# Side-chain preferences of a minibinder against a Zn-dependent protease

The target is a Zn-dependent protease from Actinomycetes, and the sequence used here may be a single domain of it.

Target sequence: MMEQRYETYERARLFFELRDPAEAARILEPLAEEQPGNRTVIELLGRAYFHSAQLSRAEETFRRLVDLDPCNAWAHEVLARTLERQSRPGEAEPFRKLALAMGGKTAY

The binding site is a mostly helical surface, met by the two helices of a 68-residue minibinder.

Starting binder sequence: PTELEFKKIEKRILEILLEKVKKKLDALENSGDNSDSVKEDKAKFKELIAAIRKELRIVDREIEELEQ

This is the structural model for those sequences.
């Protein structure tokens, strides 16, 4: 059970690293549903949606990450970037400001 | 949207974030857990609350100026 979930995560990570984020997302979706508090799984799923241009799903996923980890500057920054890619810069602004205030990095 | 409308949206987002972070801090304070990791989390939440309150003061001032 734990080994199977770890192997599933690593398979998704491999597809992500091989630049197939859509497949990574498909692998991660059931894992994220089984482990709704697993920040590592939620983060990679959000990145997979973001890099496969599934922006509404990326936004929803990064909002979950901010709810789980509100002091995570990176999470605020990627949520802001996701909103900007959806042409919603006004909604992104408070998240971007808070990410900067917490010393956030800009790597996505 | 007008600049005023954008500022009101920013304000509402900040208010929602503030309430969520305050609830998380309350849960930690009521947990009875005084471990170093929990003390560090409390400090981080307090810093975030302060940052949100600072941004709210700025946005409130901007809204007042736009409504003159």
């Amino acid at each position: 059970m734990m080994e199977q979930r770890y192997e599933t995560y690593e398979r998704a990570r491999l597809f992500f690293e091989l630049r197939d984020p859509a497949e990574a997302a498909r692998i991660l979706e059931p894992l994220a549903e089984e482990q709704p508090g697993n920040r590592t799984v939620i983060e990679l799923l959000g990145r997979a949606y973001f890099h496969s241009a599934q922006l509404s799903r990326a936004e929803e996923t990064f909002r979950r990450l901010v709810d789980l980890d509100p002091c995570n500057a990176w999470a605020h920054e990627v949520l802001a970037r996701t909103l900007e890619r959806q042409s919603r810069p006004g909604e992104a602004e408070p998240f971007r400001k808070l990410a900067l205030a917490m010393g956030g990095k800009t790597a996505y | 949207p007008t600049e005023l409308e954008f500022k009101k949206i920013e304000k509402r987002i900040l208010e929602i974030l503030l309430e969520k972070v305050k609830k998380k801090l309350d849960a930690l304070e009521n947990s009875g857990d005084n471990s170093d990791s929990v003390k560090e989390d409390k400090a981080k939440f307090k810093e975030l609350i302060a940052a949100i309150r600072k941004e709210l003061r700025i946005v409130d001032r901007e809204i007042e100026e736009l409504e003159q």

Binder helix 1 runs from target G90 and E91, across P94 and F95, to D67. Helix 2 covers the target's loop residues P70 and C71 and its helical residues K97, L98 and M102. Every structure here is predicted and every binding outcome is inferred from those predictions, with nothing measured. Each step introduces one or more mutations into the parent, the best design so far.

## The helical face around target G90 and K97

The first step, F6Q near the start of helix 1, has a positive predicted effect. Binder F6 rests against target G90, whereas Q6 has no lasting contact with the target. Glutamine may suit an exposed edge better than an aromatic ring does, although the contacts alone do not explain the gain. F6Q is carried forward.

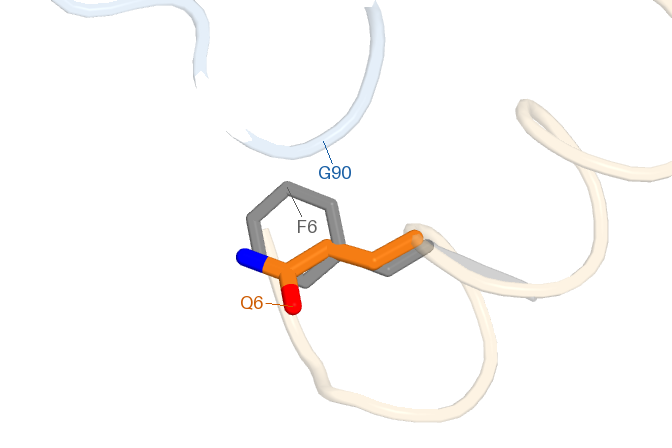
F6Q beside target G90, with the old side chain in gray, the new one in orange and target residues in blue. The close-ups each come from a single predicted structure, whose polar contacts are dashed; the discussion ignores those that don't recur across predictions.

A51F, in helix 2, comes out far behind in the prediction. The alanine only grazes target L98 and A101, while the phenylalanine presses against both and against K97. Binder K20 gains packing with target D67, but along helix 2, L48 loses target M102, I52 loses L98 and E55 loses K97. In this parent, the ring appears to make its contacts at its neighbours' expense.

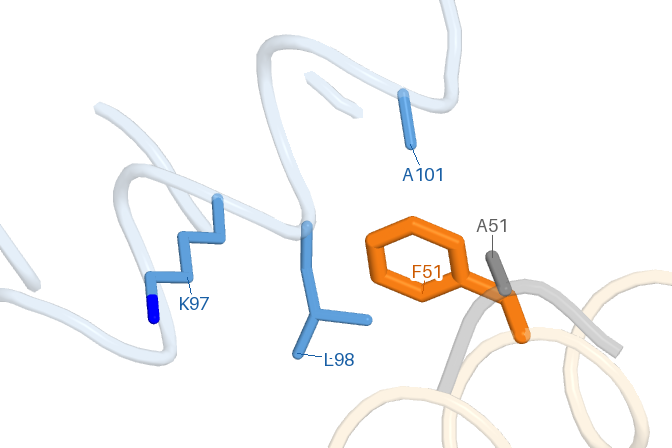
A51F with target K97, L98 and A101.

The next step combines K7E, L14M and K20R in helix 1 with L48M in helix 2, and the predicted effect is strongly negative. In the parent, binder K7 lies near the like-charged target K97, L14 meets P94, K20 forms a salt bridge with D67, and L48 nestles against P70, C71 and M102. The variant cannot be placed reliably on the target, so any benefit from removing the charge repulsion is hidden, and no single mutation can be blamed.

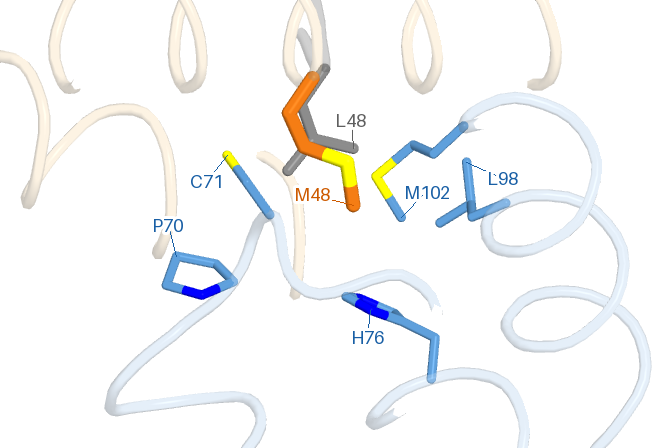
L48M among target P70, C71, H76, L98 and M102.

With E10F and E55Y, one on each helix, the design falls far behind the parent in the prediction. Binder F10 keeps the glutamate's contacts with target E93 and P94 and adds K97, while Y55 keeps K97 and adds L98. Binder K20 and K24 also gain packing against target D67 and L68, respectively, and K7 is no longer near K97. These contacts do not account for the loss, though removing both acidic groups near a target lysine may be costly.

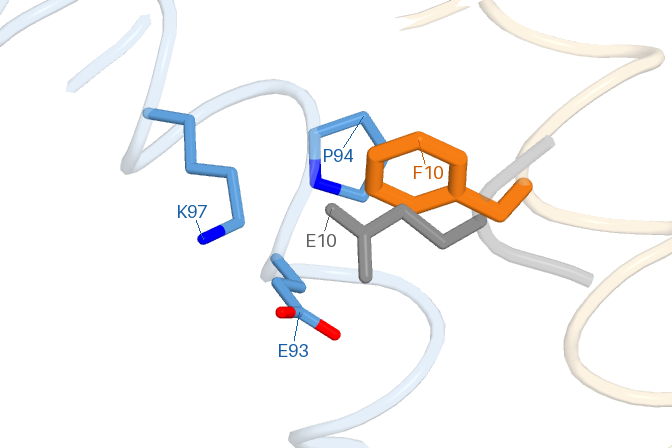
E10F with target E93, P94 and K97.

Pairing I9K in helix 1 with E55W gives a large negative predicted effect. Binder K9 lies against target E91, which the isoleucine scarcely reaches, and W55 takes over the glutamate's contact with target K97. A lysine beside an acid looks favorable, yet no salt bridge appears, and the bulky tryptophan finds no new partner. The cause of the loss remains unclear.

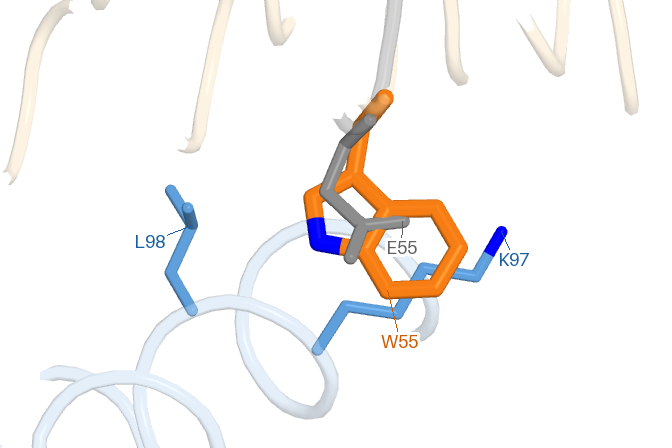
E55W beside target K97 and L98.

## Helix 2 and the surface from target P70 to M102

I13W, K44W, L48Y and I52S together land far behind in the prediction. In the parent, binder I13 sits against target E91, P94 and F95, K44 brushes C71, L48 spans the loop and M102, and I52 meets L98. No dependable bound arrangement emerges for the variant. Three large rings may crowd the interface while serine removes nonpolar surface, but these effects cannot be separated.

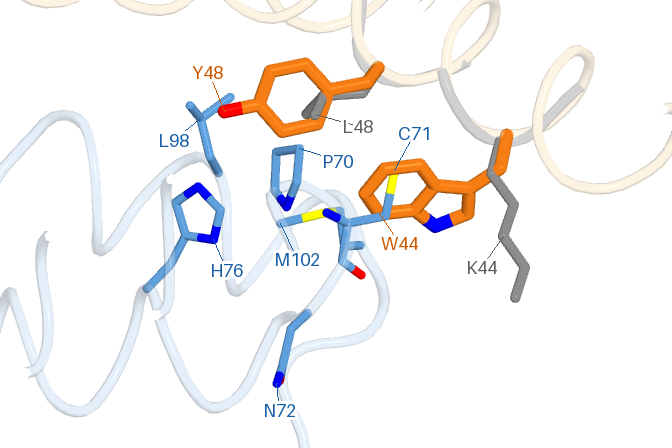
L48Y and K44W, laid onto the parent's pose, with target P70, C71, N72, H76, L98 and M102.

For L48R with A51M, the predicted effect is strongly negative. The parent's L48 touches target P70, C71 and M102, and its A51 lies at the margin of L98 and A101. The variant's placement is too uncertain to assign contacts. A charged arginine plausibly fits this nonpolar patch poorly, although the longer side chain at binder position 51 could also contribute.

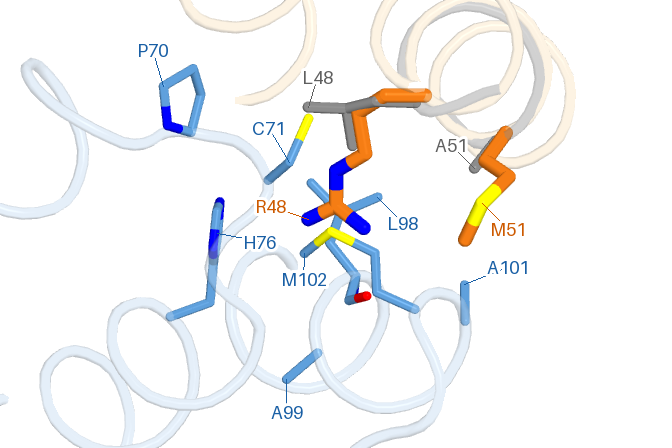
L48R and A51M, overlaid on the parent's pose, with target P70, C71, H76, L98, A99, A101 and M102.

A step making E40R, F45L, A51F and E55F, all in helix 2, comes out ahead in the prediction. Binder position 40 has no stable target contact before or after, and L45 keeps target C71 while giving up P70. Binder F51 now lies against target A101 and M102, and F55 extends from K97 to L98 and A101, so the rings cover a largely hydrophobic stretch of helix.

A51F alone is strongly unfavorable, but here its ring has a different set of partners, and binder L48 and I52 keep their contacts. The accompanying mutations may allow it to settle differently, although none can be credited individually. All four join Q6 in the new parent.

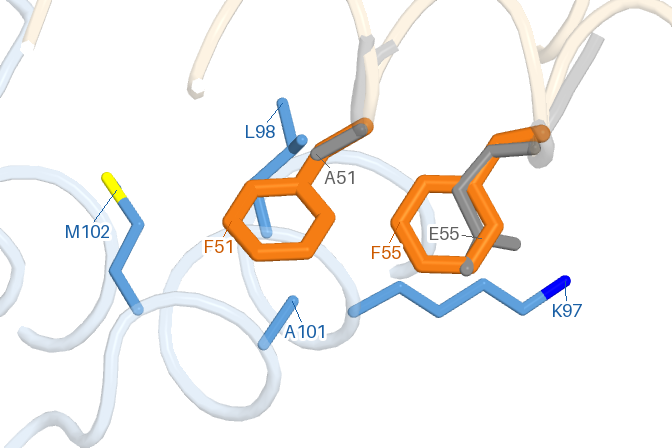
E55F and A51F with target K97, L98, A101 and M102.

Against this parent, K44Y with L48V has a large negative predicted effect. Binder K44 now rests on target C71 in the parent, and L48 still spans P70, C71 and M102, but the variant yields no trustworthy complex. Valine is nonpolar yet may be too short to bridge the patch, and the tyrosine's share in the loss is unknown.

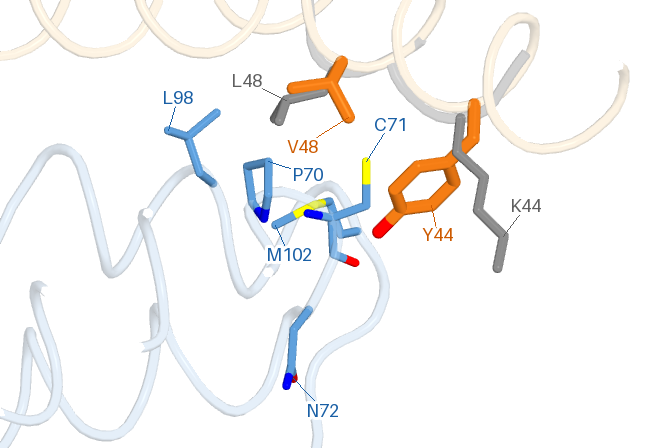
L48V and K44Y, set on the parent's pose, with target P70, C71, N72, L98 and M102.

The prediction puts L48K with F55S far behind. These mutations replace the leucine between the target loop and M102, together with the ring covering target K97, L98 and A101. With no reliable placement for the variant, the explanation is an inference: polar side chains at both positions probably strip helix 2 of much of its hydrophobic footing.

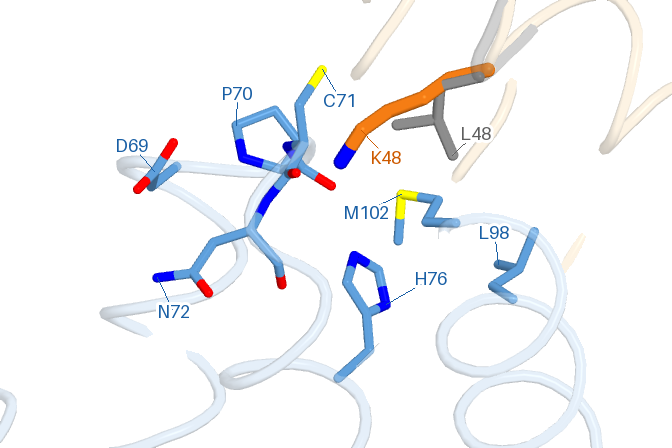
L48K, laid onto the parent's pose, with target D69, P70, C71, N72, H76, L98 and M102.

## Target P94, L98 and the surrounding rim

L14V in helix 1 and I52M in helix 2 have a strongly negative predicted effect. Binder V14 hardly reaches target P94, on which the leucine rests, while M52 retains L98. Elsewhere, binder Q6 gains a hydrogen bond to the backbone of target G90, V21 gains P70, and F51 trades M102 for L98. Binder L17 loses target F95, and F55 loses L98. Even these conservative substitutions seem to unsettle the fit of both helices.

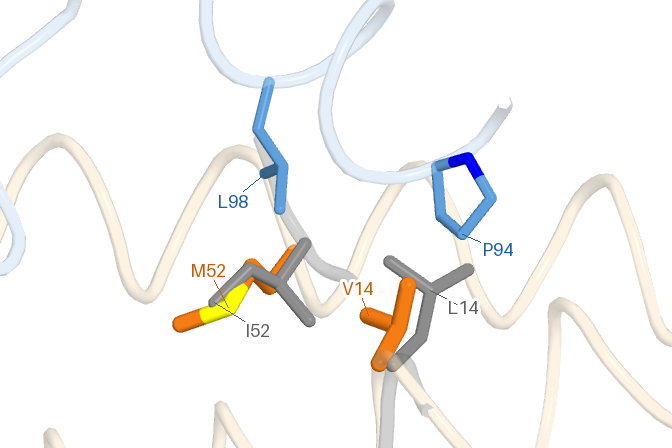
L14V and I52M with target P94 and L98.

K44N, in helix 2, leaves the prediction essentially unchanged. Asparagine touches target C71 as lysine does, although binder L17 loses target F95. The contact with the loop apparently needs neither a positive charge nor a long side chain. The parent retains K44.

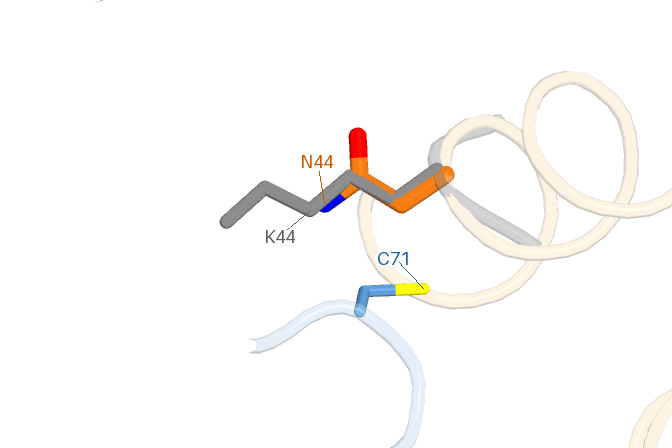
K44N beside target C71.

On its own, I52V comes out behind in the prediction. Valine still meets target L98, and binder L17 again loses target F95. That same loss accompanies the neutral K44N, so a likelier explanation is that valine, one carbon smaller, fills the space against L98 less completely.

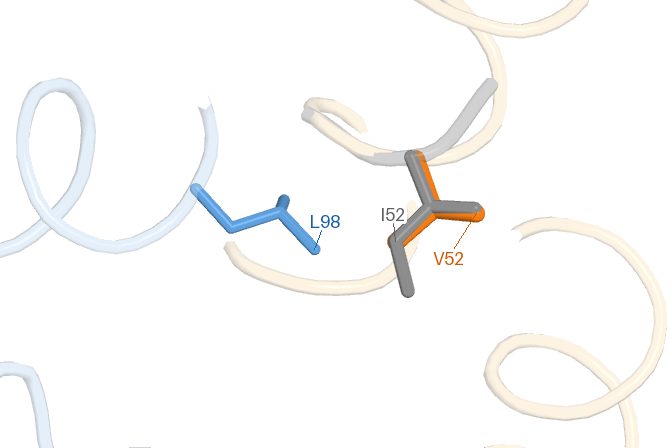
I52V beside target L98.

The predicted effect of I13V in helix 1 with I58E in helix 2 is positive. Binder V13 preserves the contacts with target E91, P94 and F95, and position 58 has no persistent target contact in either form. Binder E10 gains target G90 but loses a salt bridge to K97, and L17 loses F95. The smaller valine may let helix 1 settle, or glutamate may suit a position outside the interface, but the contacts do not decide between these readings. Both mutations are carried forward.

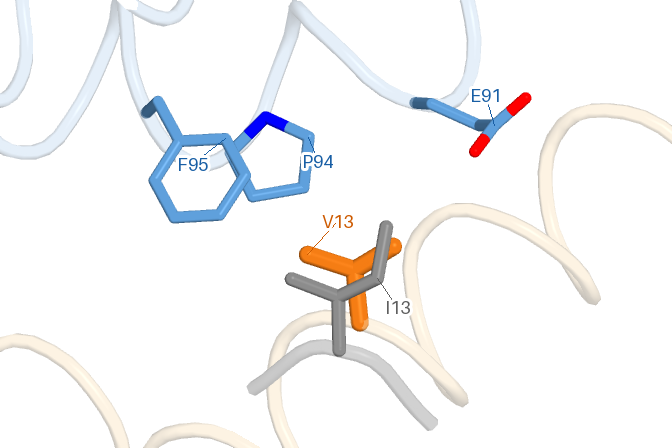
I13V with target E91, P94 and F95.

I16E, in helix 1, finishes about level with the new parent in the prediction. Neither side chain engages the target consistently, which probably explains why a charge is tolerated. Binder L48 loses its contact with target M102 without evident cost. The mutation is not kept.

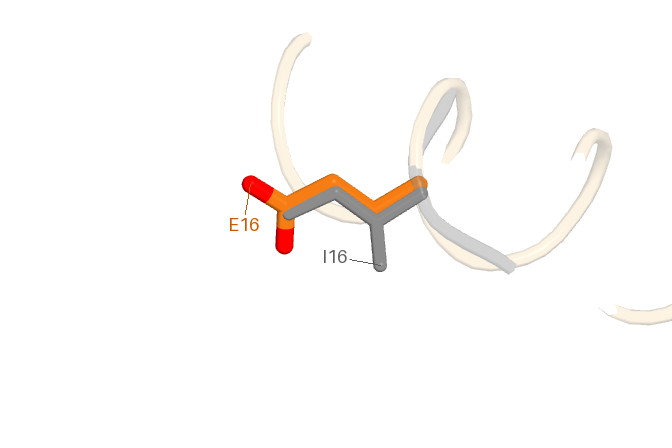
I16E, with no target residue close enough to be drawn.

Combining L14Y with L48S leaves the design far behind in the prediction. Binder Y14 keeps target P94 and adds L98, but S48 retains only a glancing contact with C71, giving up P70 and M102. Along helix 1, E10 exchanges target G90 for the K97 salt bridge, L17 gains P70 and L98, I9 loses E91, and K7 is no longer near K97. The new contacts apparently cannot offset the missing leucine, though the tyrosine may carry its own cost.

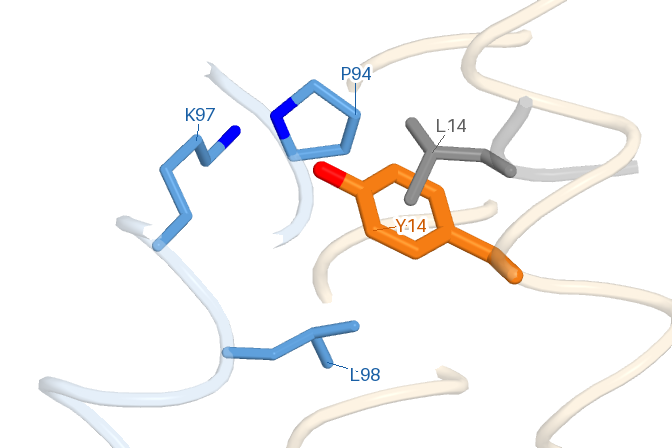
L14Y with target P94, K97 and L98.

K54H, in helix 2, has a roughly neutral predicted effect. Neither lysine nor histidine holds a contact with the target, so the change in shape and charge probably matters little to the interface. The parent keeps K54.

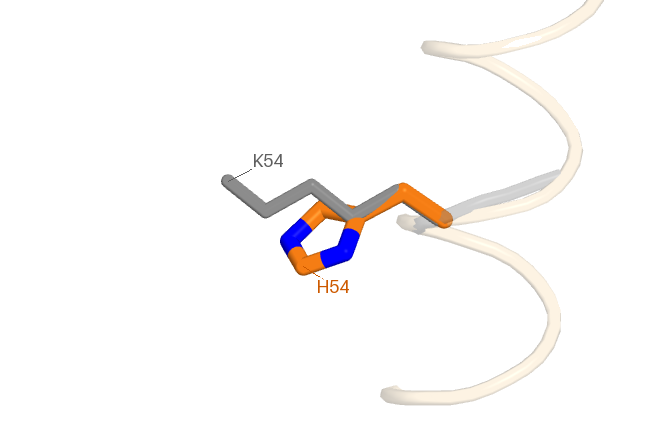
K54H, with no target residue near enough to be shown.

## The interface as a whole

The best design carries F6Q, I13V, E40R, F45L, A51F, E55F and I58E. It comes out far ahead of the starting binder in the prediction, and its interface is modelled with confidence.

Final binder sequence: PTELEQKKIEKRVLEILLEKVKKKLDALENSGDNSDSVKRDKAKLKELIAFIRKFLREVDREIEELEQ

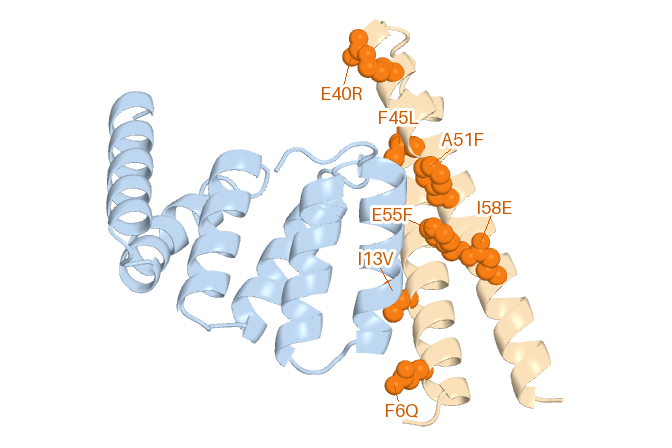
The final complex, with the target in pale blue, the binder in pale orange and side chains that differ from the start as orange spheres.

The predictions favor a closely fitted hydrophobic face on binder helix 2. Leucine at 48 spans target P70, C71 and M102, and isoleucine at 52 suits target L98 better than valine does. Phenylalanines at 51 and 55 cover target K97, L98, A101 and M102, and are favored as part of a set that includes L45 and R40. On helix 1, the aliphatic V13 and L14 cover the region around target P94, I9 and E10 line the edge near E91, and the basic K20 pairs with target D67. Binder positions 16, 44 and 54 tolerate the polar substitutions tried singly.

The predictions disfavor replacing binder L48, since every variant that does so falls far behind, although each also carries other mutations. They likewise disfavor shortening I52, or introducing F51 without accompanying changes. Added bulk and extra contacts are not enough on this surface, where large side chains appear to help only when their neighbours keep their own fit.